# Editing a minibinder against a hemerythrin domain protein

The target is the hemerythrin HHE cation binding domain protein from Eubacteriales.

Target sequence: MAYVWSKDLETGNAMIDSQHKELIEAINALLAACATGKGRAEVAKTTKFLYDYTSKHFGDEEALQLRYKYPDYANHKQYHEGFKRVVRELAEQLNKEGPTVVLVGKVNSSIAGWLINHIKREDVKVAAHVRAQGGK

Starting binder sequence: DEPDPSQVSEDDIRFLEEVLNEGTLPNPRFAREFRALIEELRRLPKGSARALFLFKDLHILQKLLFPPAVFRRHFRRWRRRQ

Structure prediction before any mutation:
């Protein structure tokens, strides 16, 4: 099943929301690559795209946080670094073993689940702070 | 009246088997892996933390990986048995 973008994921910041949509699509592509049995090359390709786009998004969001002096920047960045490590480690396991039912479960819980929680708990606060500081 | 104890029932295991038996997975290794995990679940003490965790994982993964029509048909049947 693919993850569907919904209103309760909206932060109200156009850049953040647009990039979160792209992340959800990248996660769905990785899950689909694993489920279809297309082989390690396609899994590696979708995992690399997910990691690269995650890195871009976190960089853009962190720059926004610094620009508007977000008070919890240090903790928020640590969450981002932890997640990038998880994506890298799962990518390595998928490359080494290929997609297994257990590894797909870890992608679902540790990547998709993490992202949705991070958006709802943390990214909404960043967007609210940017708006309070005169940003969009 | 107490909450239903958290145990993996025979109906739960039957649900997992019904989805696996009807569904066609594009990745053929997944069918073997699902069957092995369901067999492990049958061997576990049904109130154990491992059994509960394993059932929840298999339920989520079948929803994710099997054709939605197959999963929904058996999910509705399973829910009525609860």
């Amino acid at each position: 099943m693919a993850y569907v973008w919904s209103k309760d994921l909206e932060t109200g910041n156009a850049m953040i929301d647009s990039q979160h949509k792209e992340l959800i699509e990248a996660i769905n592509a990785l899950l689909a690559a694993c489920a279809t049995g297309k082989g390690r090359a396609e899994v590696a390709k979708t995992t690399k795209f997910l990691y690269d786009y995650t890195s871009k998004h976190f960089g853009d969001e962190e720059a926004l946080q610094l620009r508007y002096k977000y008070p919890d920047y240090a903790n928020h960045k640590q969450y981002h670094e932890g997640f990038k490590r998880v994506v890298r480690e799962l990518a390595e396991q998928l490359n080494k073993e290929g997609p297994t039912v257990v590894l797909v479960g870890k992608v679902n819980s540790s990547i998709a689940g993490w992202l949705i929680n991070h958006i709802k708990r943390e990214d909404v606060k960043v967007a609210a702070h940017v708006r309070a500081q005169g940003g969009k | 009246d107490e909450p239903d104890p958290s145990q993996v029932s025979e109906d739960d295991i039957r649900f997992l088997e019904e989805v696996l038996n009807e569904g066609t997975l594009p990745n053929p290794r997944f069918a073997r892996e699902f069957r092995a995990l369901i067999e492990e679940l049958r061997r576990l003490p049904k109130g154990s933390a491992r059994a509960l965790f394993l059932f929840k994982d298999l339920h989520i993964l079948q929803k994710l990986l099997f054709p939605p029509a197959v999963f929904r048909r058996h999910f509705r049947r399973w829910r009525r048995r609860q």

Every structure and every change in binding described here is a computed prediction, with no measurement behind it.

## Binder helix 3 and its neighbours

What happens when the starting binder takes K63R, in helix 3, together with F66Y, in the loop beyond it? Predicted affinity holds about level, so the start remains the incumbent, the best design so far and the base for the next round. Lysine and arginine at binder position 63 both only graze target M1, and neither ring at 66 keeps a steady contact. These conservative edits probably lie too far out to matter.

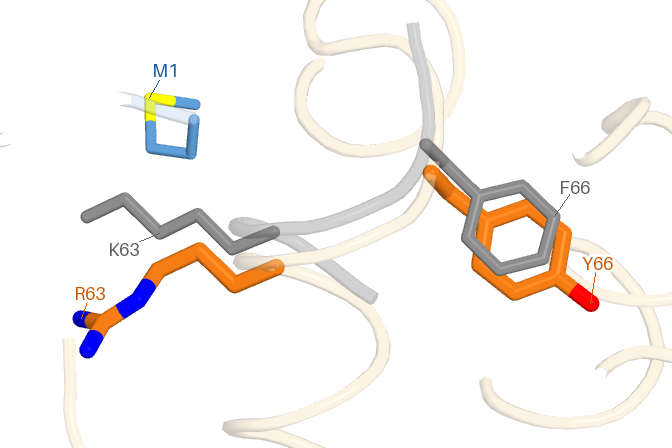
K63R and F66Y are shown with target M1, with old side chains in gray, new ones in orange and target residues in blue. These views use one predicted model apiece and draw its polar contacts as dashes; the description keeps to bonds found in a majority of the models.

How does a larger ring fare in binder helix 2, with F34W? Predicted affinity hardly moves, and the edit is set aside. Tryptophan rests against target V101 just as phenylalanine does, so the extra bulk finds no new partner. Elsewhere, binder P68 picks up target M1 while binder F30 loses target C34.

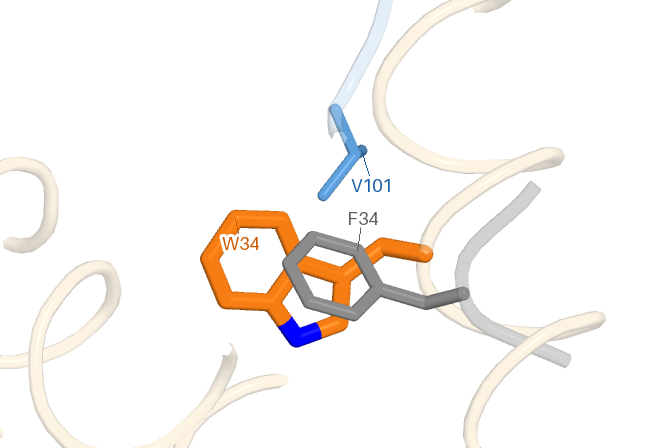
F34W is shown beside target V101.

What about L65V, in binder helix 3? Predicted affinity falls, and leucine stays. In the incumbent, L65 lies against target A35 and V104, whereas the valine variant cannot be placed on the target with confidence. Valine is also hydrophobic, but it is shorter and branches next to the backbone, so it may be unable to span those two residues.

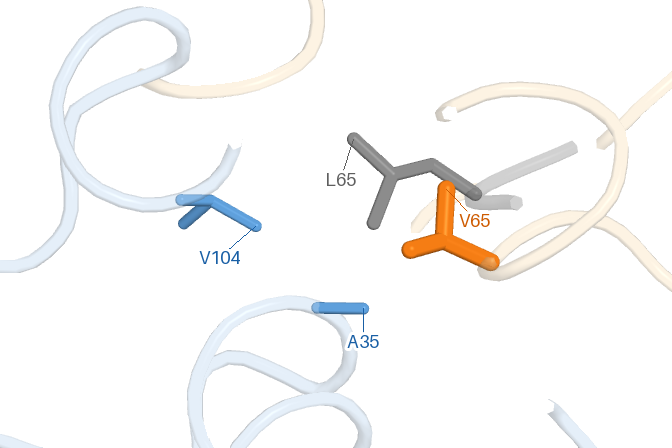
L65V is shown with target A35 and V104.

One turn earlier in the same helix, what does L61T do? It lowers predicted affinity and is dropped. Binder L61 covers target V104 and G105, where glycine's lack of a side chain lets a neighbour come close. The variant has no reliable pose to inspect, but a short, polar threonine is plausibly a poorer cover for this surface.

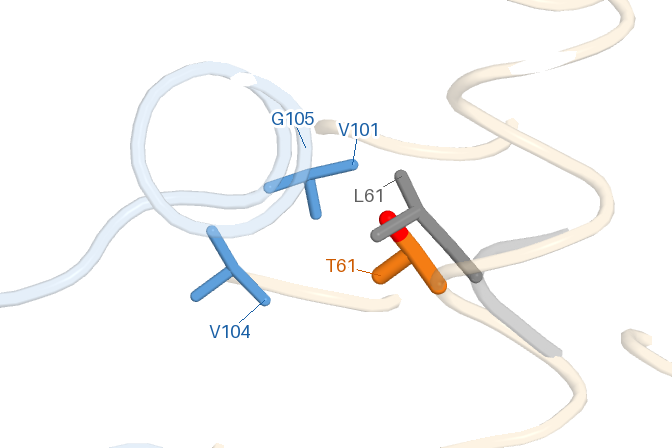
L61T is shown with target V101, V104 and G105.

Back at binder position 65, what comes of L65F? Predicted affinity rises sharply, and this variant becomes the incumbent. Phenylalanine keeps leucine's contacts with target A35 and V104 and also reaches V101. The likely explanation is that a broad, flat ring fills more of the hydrophobic space among these residues.

The neighbours adjust as well. Binder L37 gains target V102, binder N27 loses target G37, and binder F30 loses target C34 and T100. A design can therefore improve in the predictions while giving up some contacts.

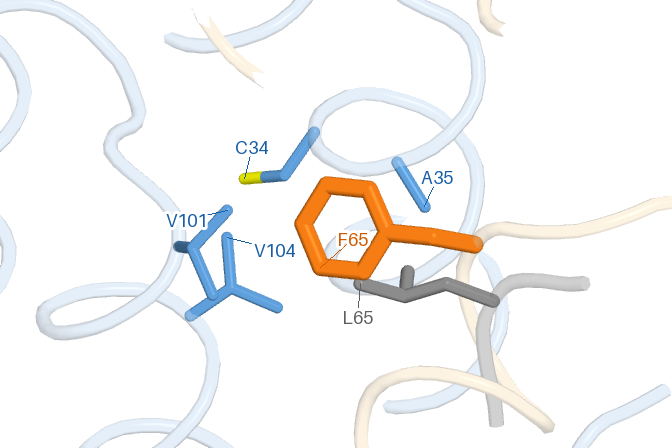
L65F is shown among target C34, A35, V101 and V104.

## Around target V101

What follows from E33M, which trades a charged side chain in binder helix 2 for a hydrophobic one? Predicted affinity falls steeply, so glutamate stays. E33 lies along target T100 and V101 and forms a hydrogen bond to the backbone of V101. With methionine, the binder's placement becomes uncertain. A carboxylate accepts hydrogen bonds far better than methionine's sulfur, which suggests that this polar link matters even on a largely hydrophobic patch.

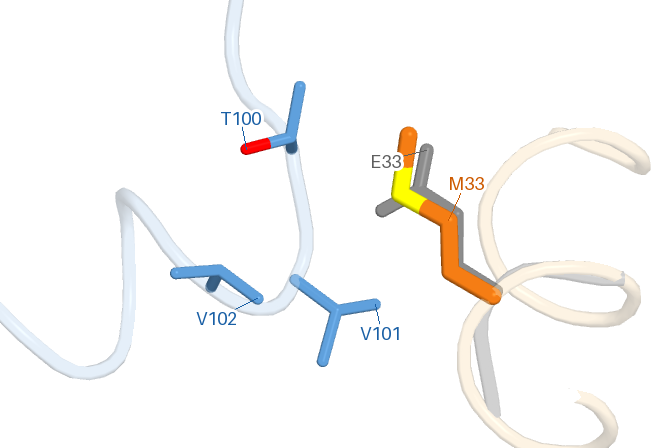
E33M is shown with target T100, V101 and V102, with the variant laid onto the incumbent's pose.

How does the pair F30W and E39R, both in binder helix 2, turn out? Predicted affinity falls, and neither edit is kept. The incumbent's F30 touches only target V101, while tryptophan adds C34, A35 and V104, plus a hydrogen bond to the backbone of target P99. Binder position 39 has no lasting contact in either form.

Meanwhile, binder L61 and F65 both lose target V101, and binder L64 trades target N108 for M1. The big indole may win its contacts at the expense of helix 3, although its effect cannot be separated from the charge reversal at 39.

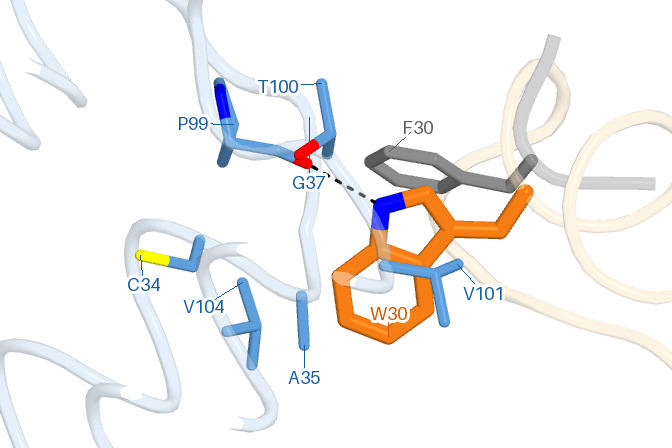
F30W is shown with target residues including C34, A35, P99, V101 and V104.

What if binder position 65 takes isoleucine, through F65I? The result is a large fall in predicted affinity, and the incumbent stands. Isoleucine holds on to target V104 but gives up A35 and V101. Binder L37 also loses target V102, while binder F30 gains target T100 and V104. Like valine, isoleucine branches near the backbone, and the two results suggest that this site needs reach and shape as well as hydrophobicity.

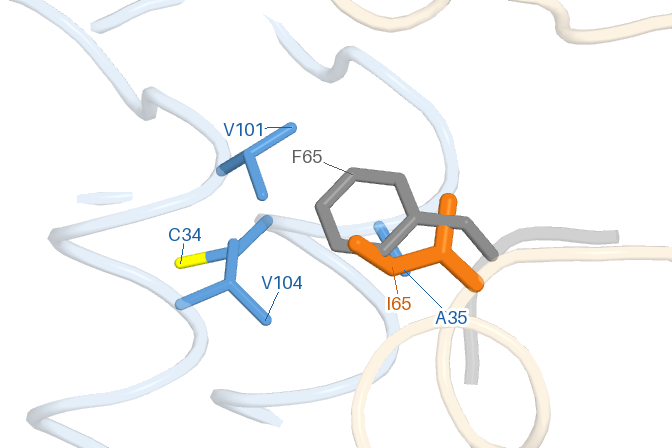
F65I is shown among target C34, A35, V101 and V104.

Where do F30H and K63R together leave the binder? Predicted affinity is about unchanged, and the pair is not carried forward. Histidine keeps the contact with target V101 and adds a hydrogen bond to the backbone of target P99. Binder R63 brushes target M1, which binder L64 now also meets. A new hydrogen bond need not bring a net gain, perhaps because both partners must first give up bonds to water.

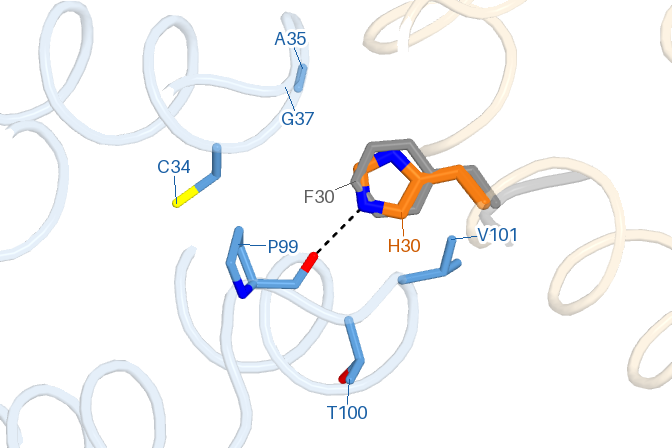
F30H is shown with target residues including P99, T100 and V101.

And what of F30Y in binder helix 2, combined with I60F in helix 3? Predicted affinity rises, and both edits join L65F in a new incumbent. Tyrosine keeps target V101, adds T100 and forms a hydrogen bond to the backbone of target C34. At binder position 60, isoleucine only skims target N108, whereas phenylalanine settles against N108 and against A2 and Y3, near the start of the target chain.

Binder L64 also gains target A35 and loses N108, and binder L61 loses target V101. Either edit could plausibly help, one by adding a hydroxyl to a ring already in place and the other by widening the buried surface. No variant tests them separately, so neither can claim the credit.

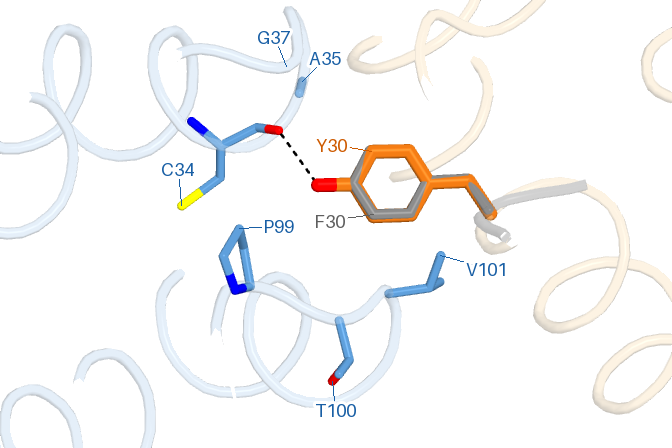
F30Y is shown with target residues including C34, T100 and V101.

## Helix 3 near target L31 and G105

What does a negative charge do in binder helix 3, with L64D? Predicted affinity falls a long way, and leucine is retained. L64 sits against target L31 and A35. Aspartate leaves both, forming hydrogen bonds to target N108 and the backbone of target M1 instead. Binder F60 also loses target A2, while binder L61 regains target V101. The new polar links apparently cannot repay the lost hydrophobic packing, and partly burying a charge may add to the cost.

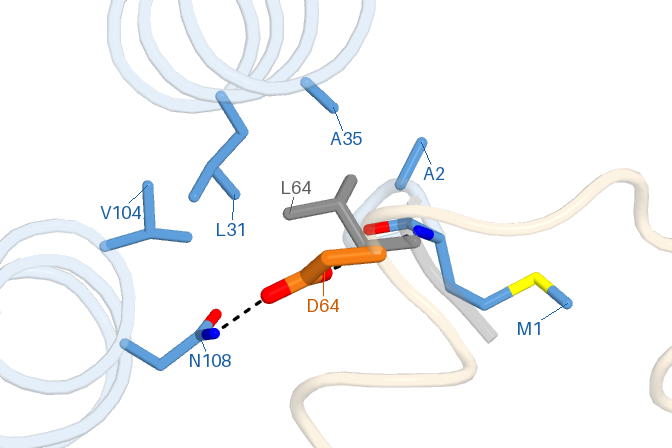
L64D is shown with target residues including M1, L31, A35 and N108.

How does the binder respond to K46R in a loop and D57Q in helix 3? There is no clear shift in predicted affinity, so the incumbent stays. Position 46 makes no steady contact with either side chain. D57 has none either, but glutamine reaches target G105 and forms a hydrogen bond to its backbone. These added contacts do not explain why the outcome is flat.

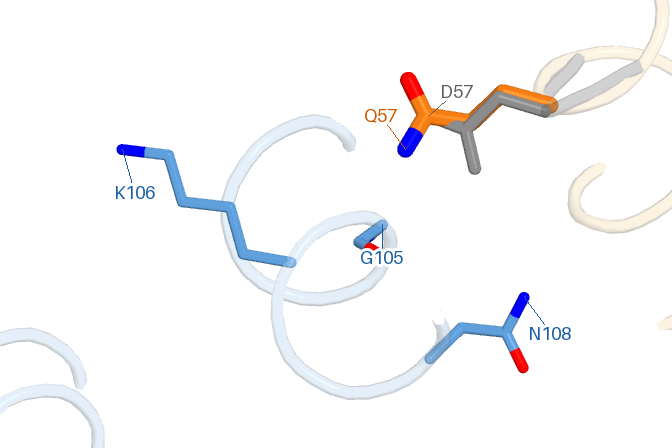
D57Q is shown with target G105, K106 and N108.

## The target-facing sides of helices 2 and 3

What is the effect of making F34A and L37M together in binder helix 2? Predicted affinity falls heavily, and both are discarded. In the incumbent, F34 and L37 share target V101, and L37 also covers V102. The variant yields no dependable pose. Alanine removes an entire ring and methionine is more flexible than leucine, so the cover over these valines may loosen, but each edit's share is unknown.

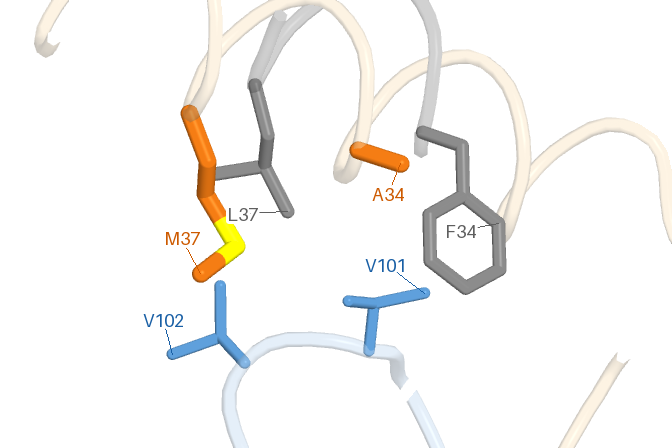
F34A and L37M are shown with target V101 and V102.

What happens when the ring at binder position 65 grows, with F65W? A steep fall in predicted affinity leaves phenylalanine in place. F65 fits against target A35, V101 and V104, but the tryptophan variant cannot be confidently positioned. Taken with the smaller residues tried here, this suggests a space that a phenyl ring fills well and an indole overfills.

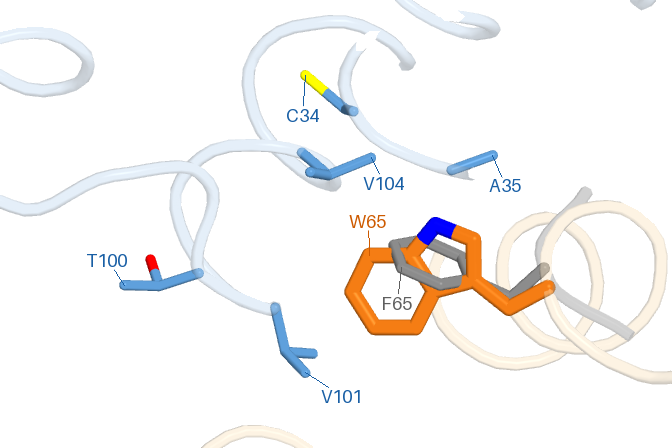
F65W is shown with target residues including A35, V101 and V104.

How does E33M fare now that the binder carries Y30 and F60? Once again predicted affinity falls sharply, and the edit is rejected. In this incumbent, E33 still lies against target T100 and V101 and bonds to the V101 backbone, and methionine again leaves the pose unresolved. The newer contacts elsewhere do not seem to make glutamate dispensable.

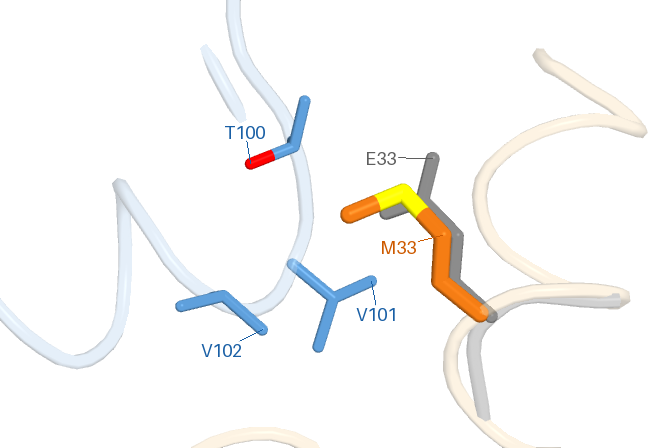
E33M is overlaid on the incumbent's pose beside target T100, V101 and V102.

What does L64I do, swapping a binder leucine for its isomer? Predicted affinity falls, so L64 stays. Isoleucine keeps target L31 but touches A2 in place of A35. Since size and hydrophobicity hardly change, the position of the branch probably matters, either for reaching A35 or for sitting comfortably in a helix. The loss is smaller than with aspartate, consistent with a preference for nonpolar side chains here.

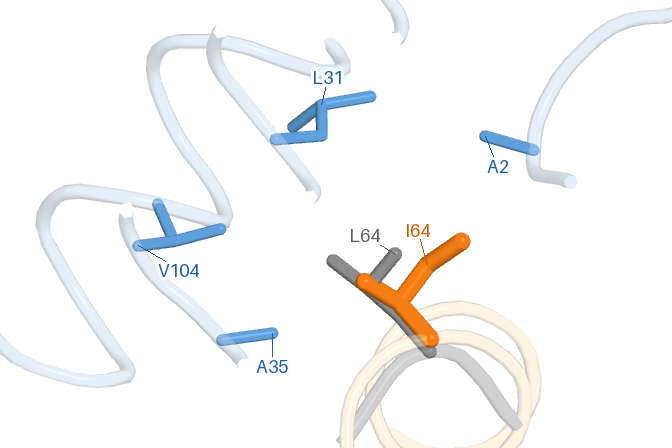
L64I is shown with target A2, L31, A35 and V104.

What about a positive charge at binder position 65, through F65K? Predicted affinity falls, and the incumbent is unchanged. The ring's contacts with target A35, V101 and V104 vanish, lysine finds no stable partner, and the binder is modelled in a different pose. A charged tip probably suits this nonpolar patch poorly. The contacts do not explain why the fall is milder than with isoleucine or tryptophan.

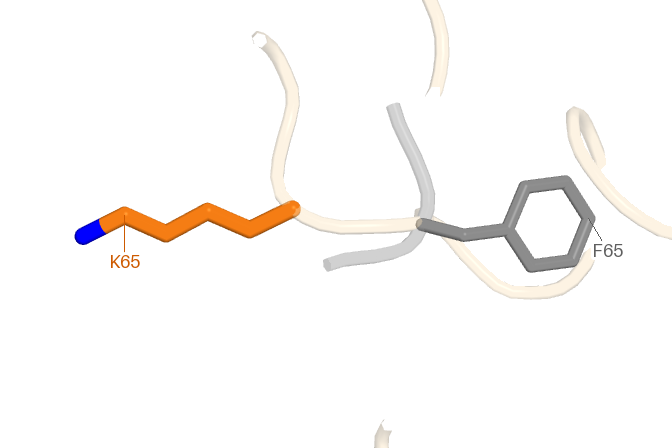
F65K is shown with the old binder laid onto the new pose, where no target residue is close enough to be drawn.

What results from R29K in binder helix 2 together with L61K in helix 3? Predicted affinity falls by a wide margin, and neither edit is adopted. In the incumbent, R29 forms a hydrogen bond to the backbone of target P99, and L61 covers target V104 and G105. No trustworthy pose emerges for the variant. A penalty for polarity at 61 would agree with the L61T round, though losing arginine may contribute too.

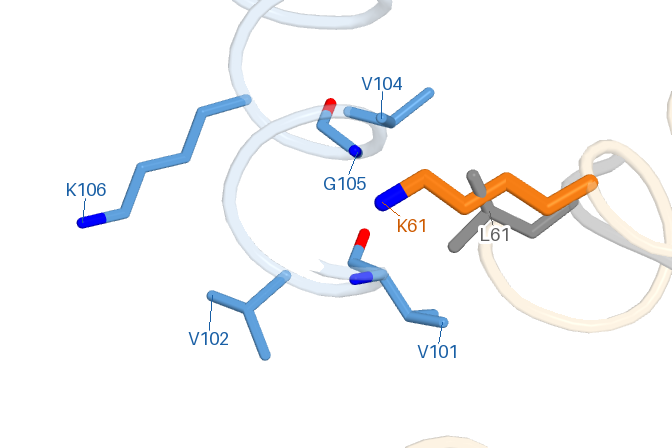
L61K is laid onto the incumbent's pose, with target residues including V104, G105 and K106.

## The interface as a whole

The best design in the series carries F30Y, I60F and L65F, and its predicted affinity is far above that of the start. Its interface is modelled with confidence.

Final binder sequence: DEPDPSQVSEDDIRFLEEVLNEGTLPNPRYAREFRALIEELRRLPKGSARALFLFKDLHFLQKLFFPPAVFRRHFRRWRRRQ

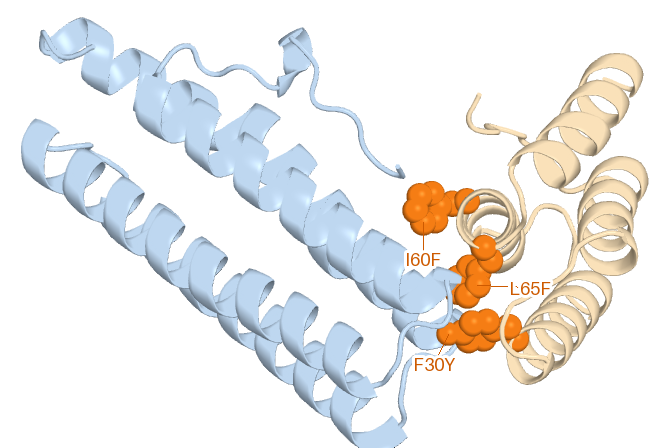
The final complex is shown with the target in pale blue, the binder in pale orange and the side chains that differ from the start as orange spheres.

The predictions favor a binder that covers target L31, A35, V101, V102, V104 and G105 with closely fitted hydrophobic side chains. The clearest preference is for phenylalanine at binder position 65, where smaller, larger and charged alternatives all do worse. Leucine is favored at binder positions 61 and 64, and binder F34 and L37 are best kept as a pair over target V101 and V102.

Alongside this patch, the predictions favor glutamate at binder position 33, bonded to the backbone of target V101. They also favor binder Y30 and F60 in combination, reaching the backbone of target C34 on one side and target A2, Y3 and N108 on the other. Binder R29 bonds to the backbone of target P99, though its own contribution is untested.

The changes to avoid are polar or charged side chains on the hydrophobic face of binder helix 3, residues that branch next to the backbone at 61, 64 and 65, methionine at 33, and tryptophan at 65 and possibly at 30. Conservative swaps at the rim make little predicted difference, and an added hydrogen bond is no assurance of higher predicted affinity, especially when it displaces good hydrophobic packing.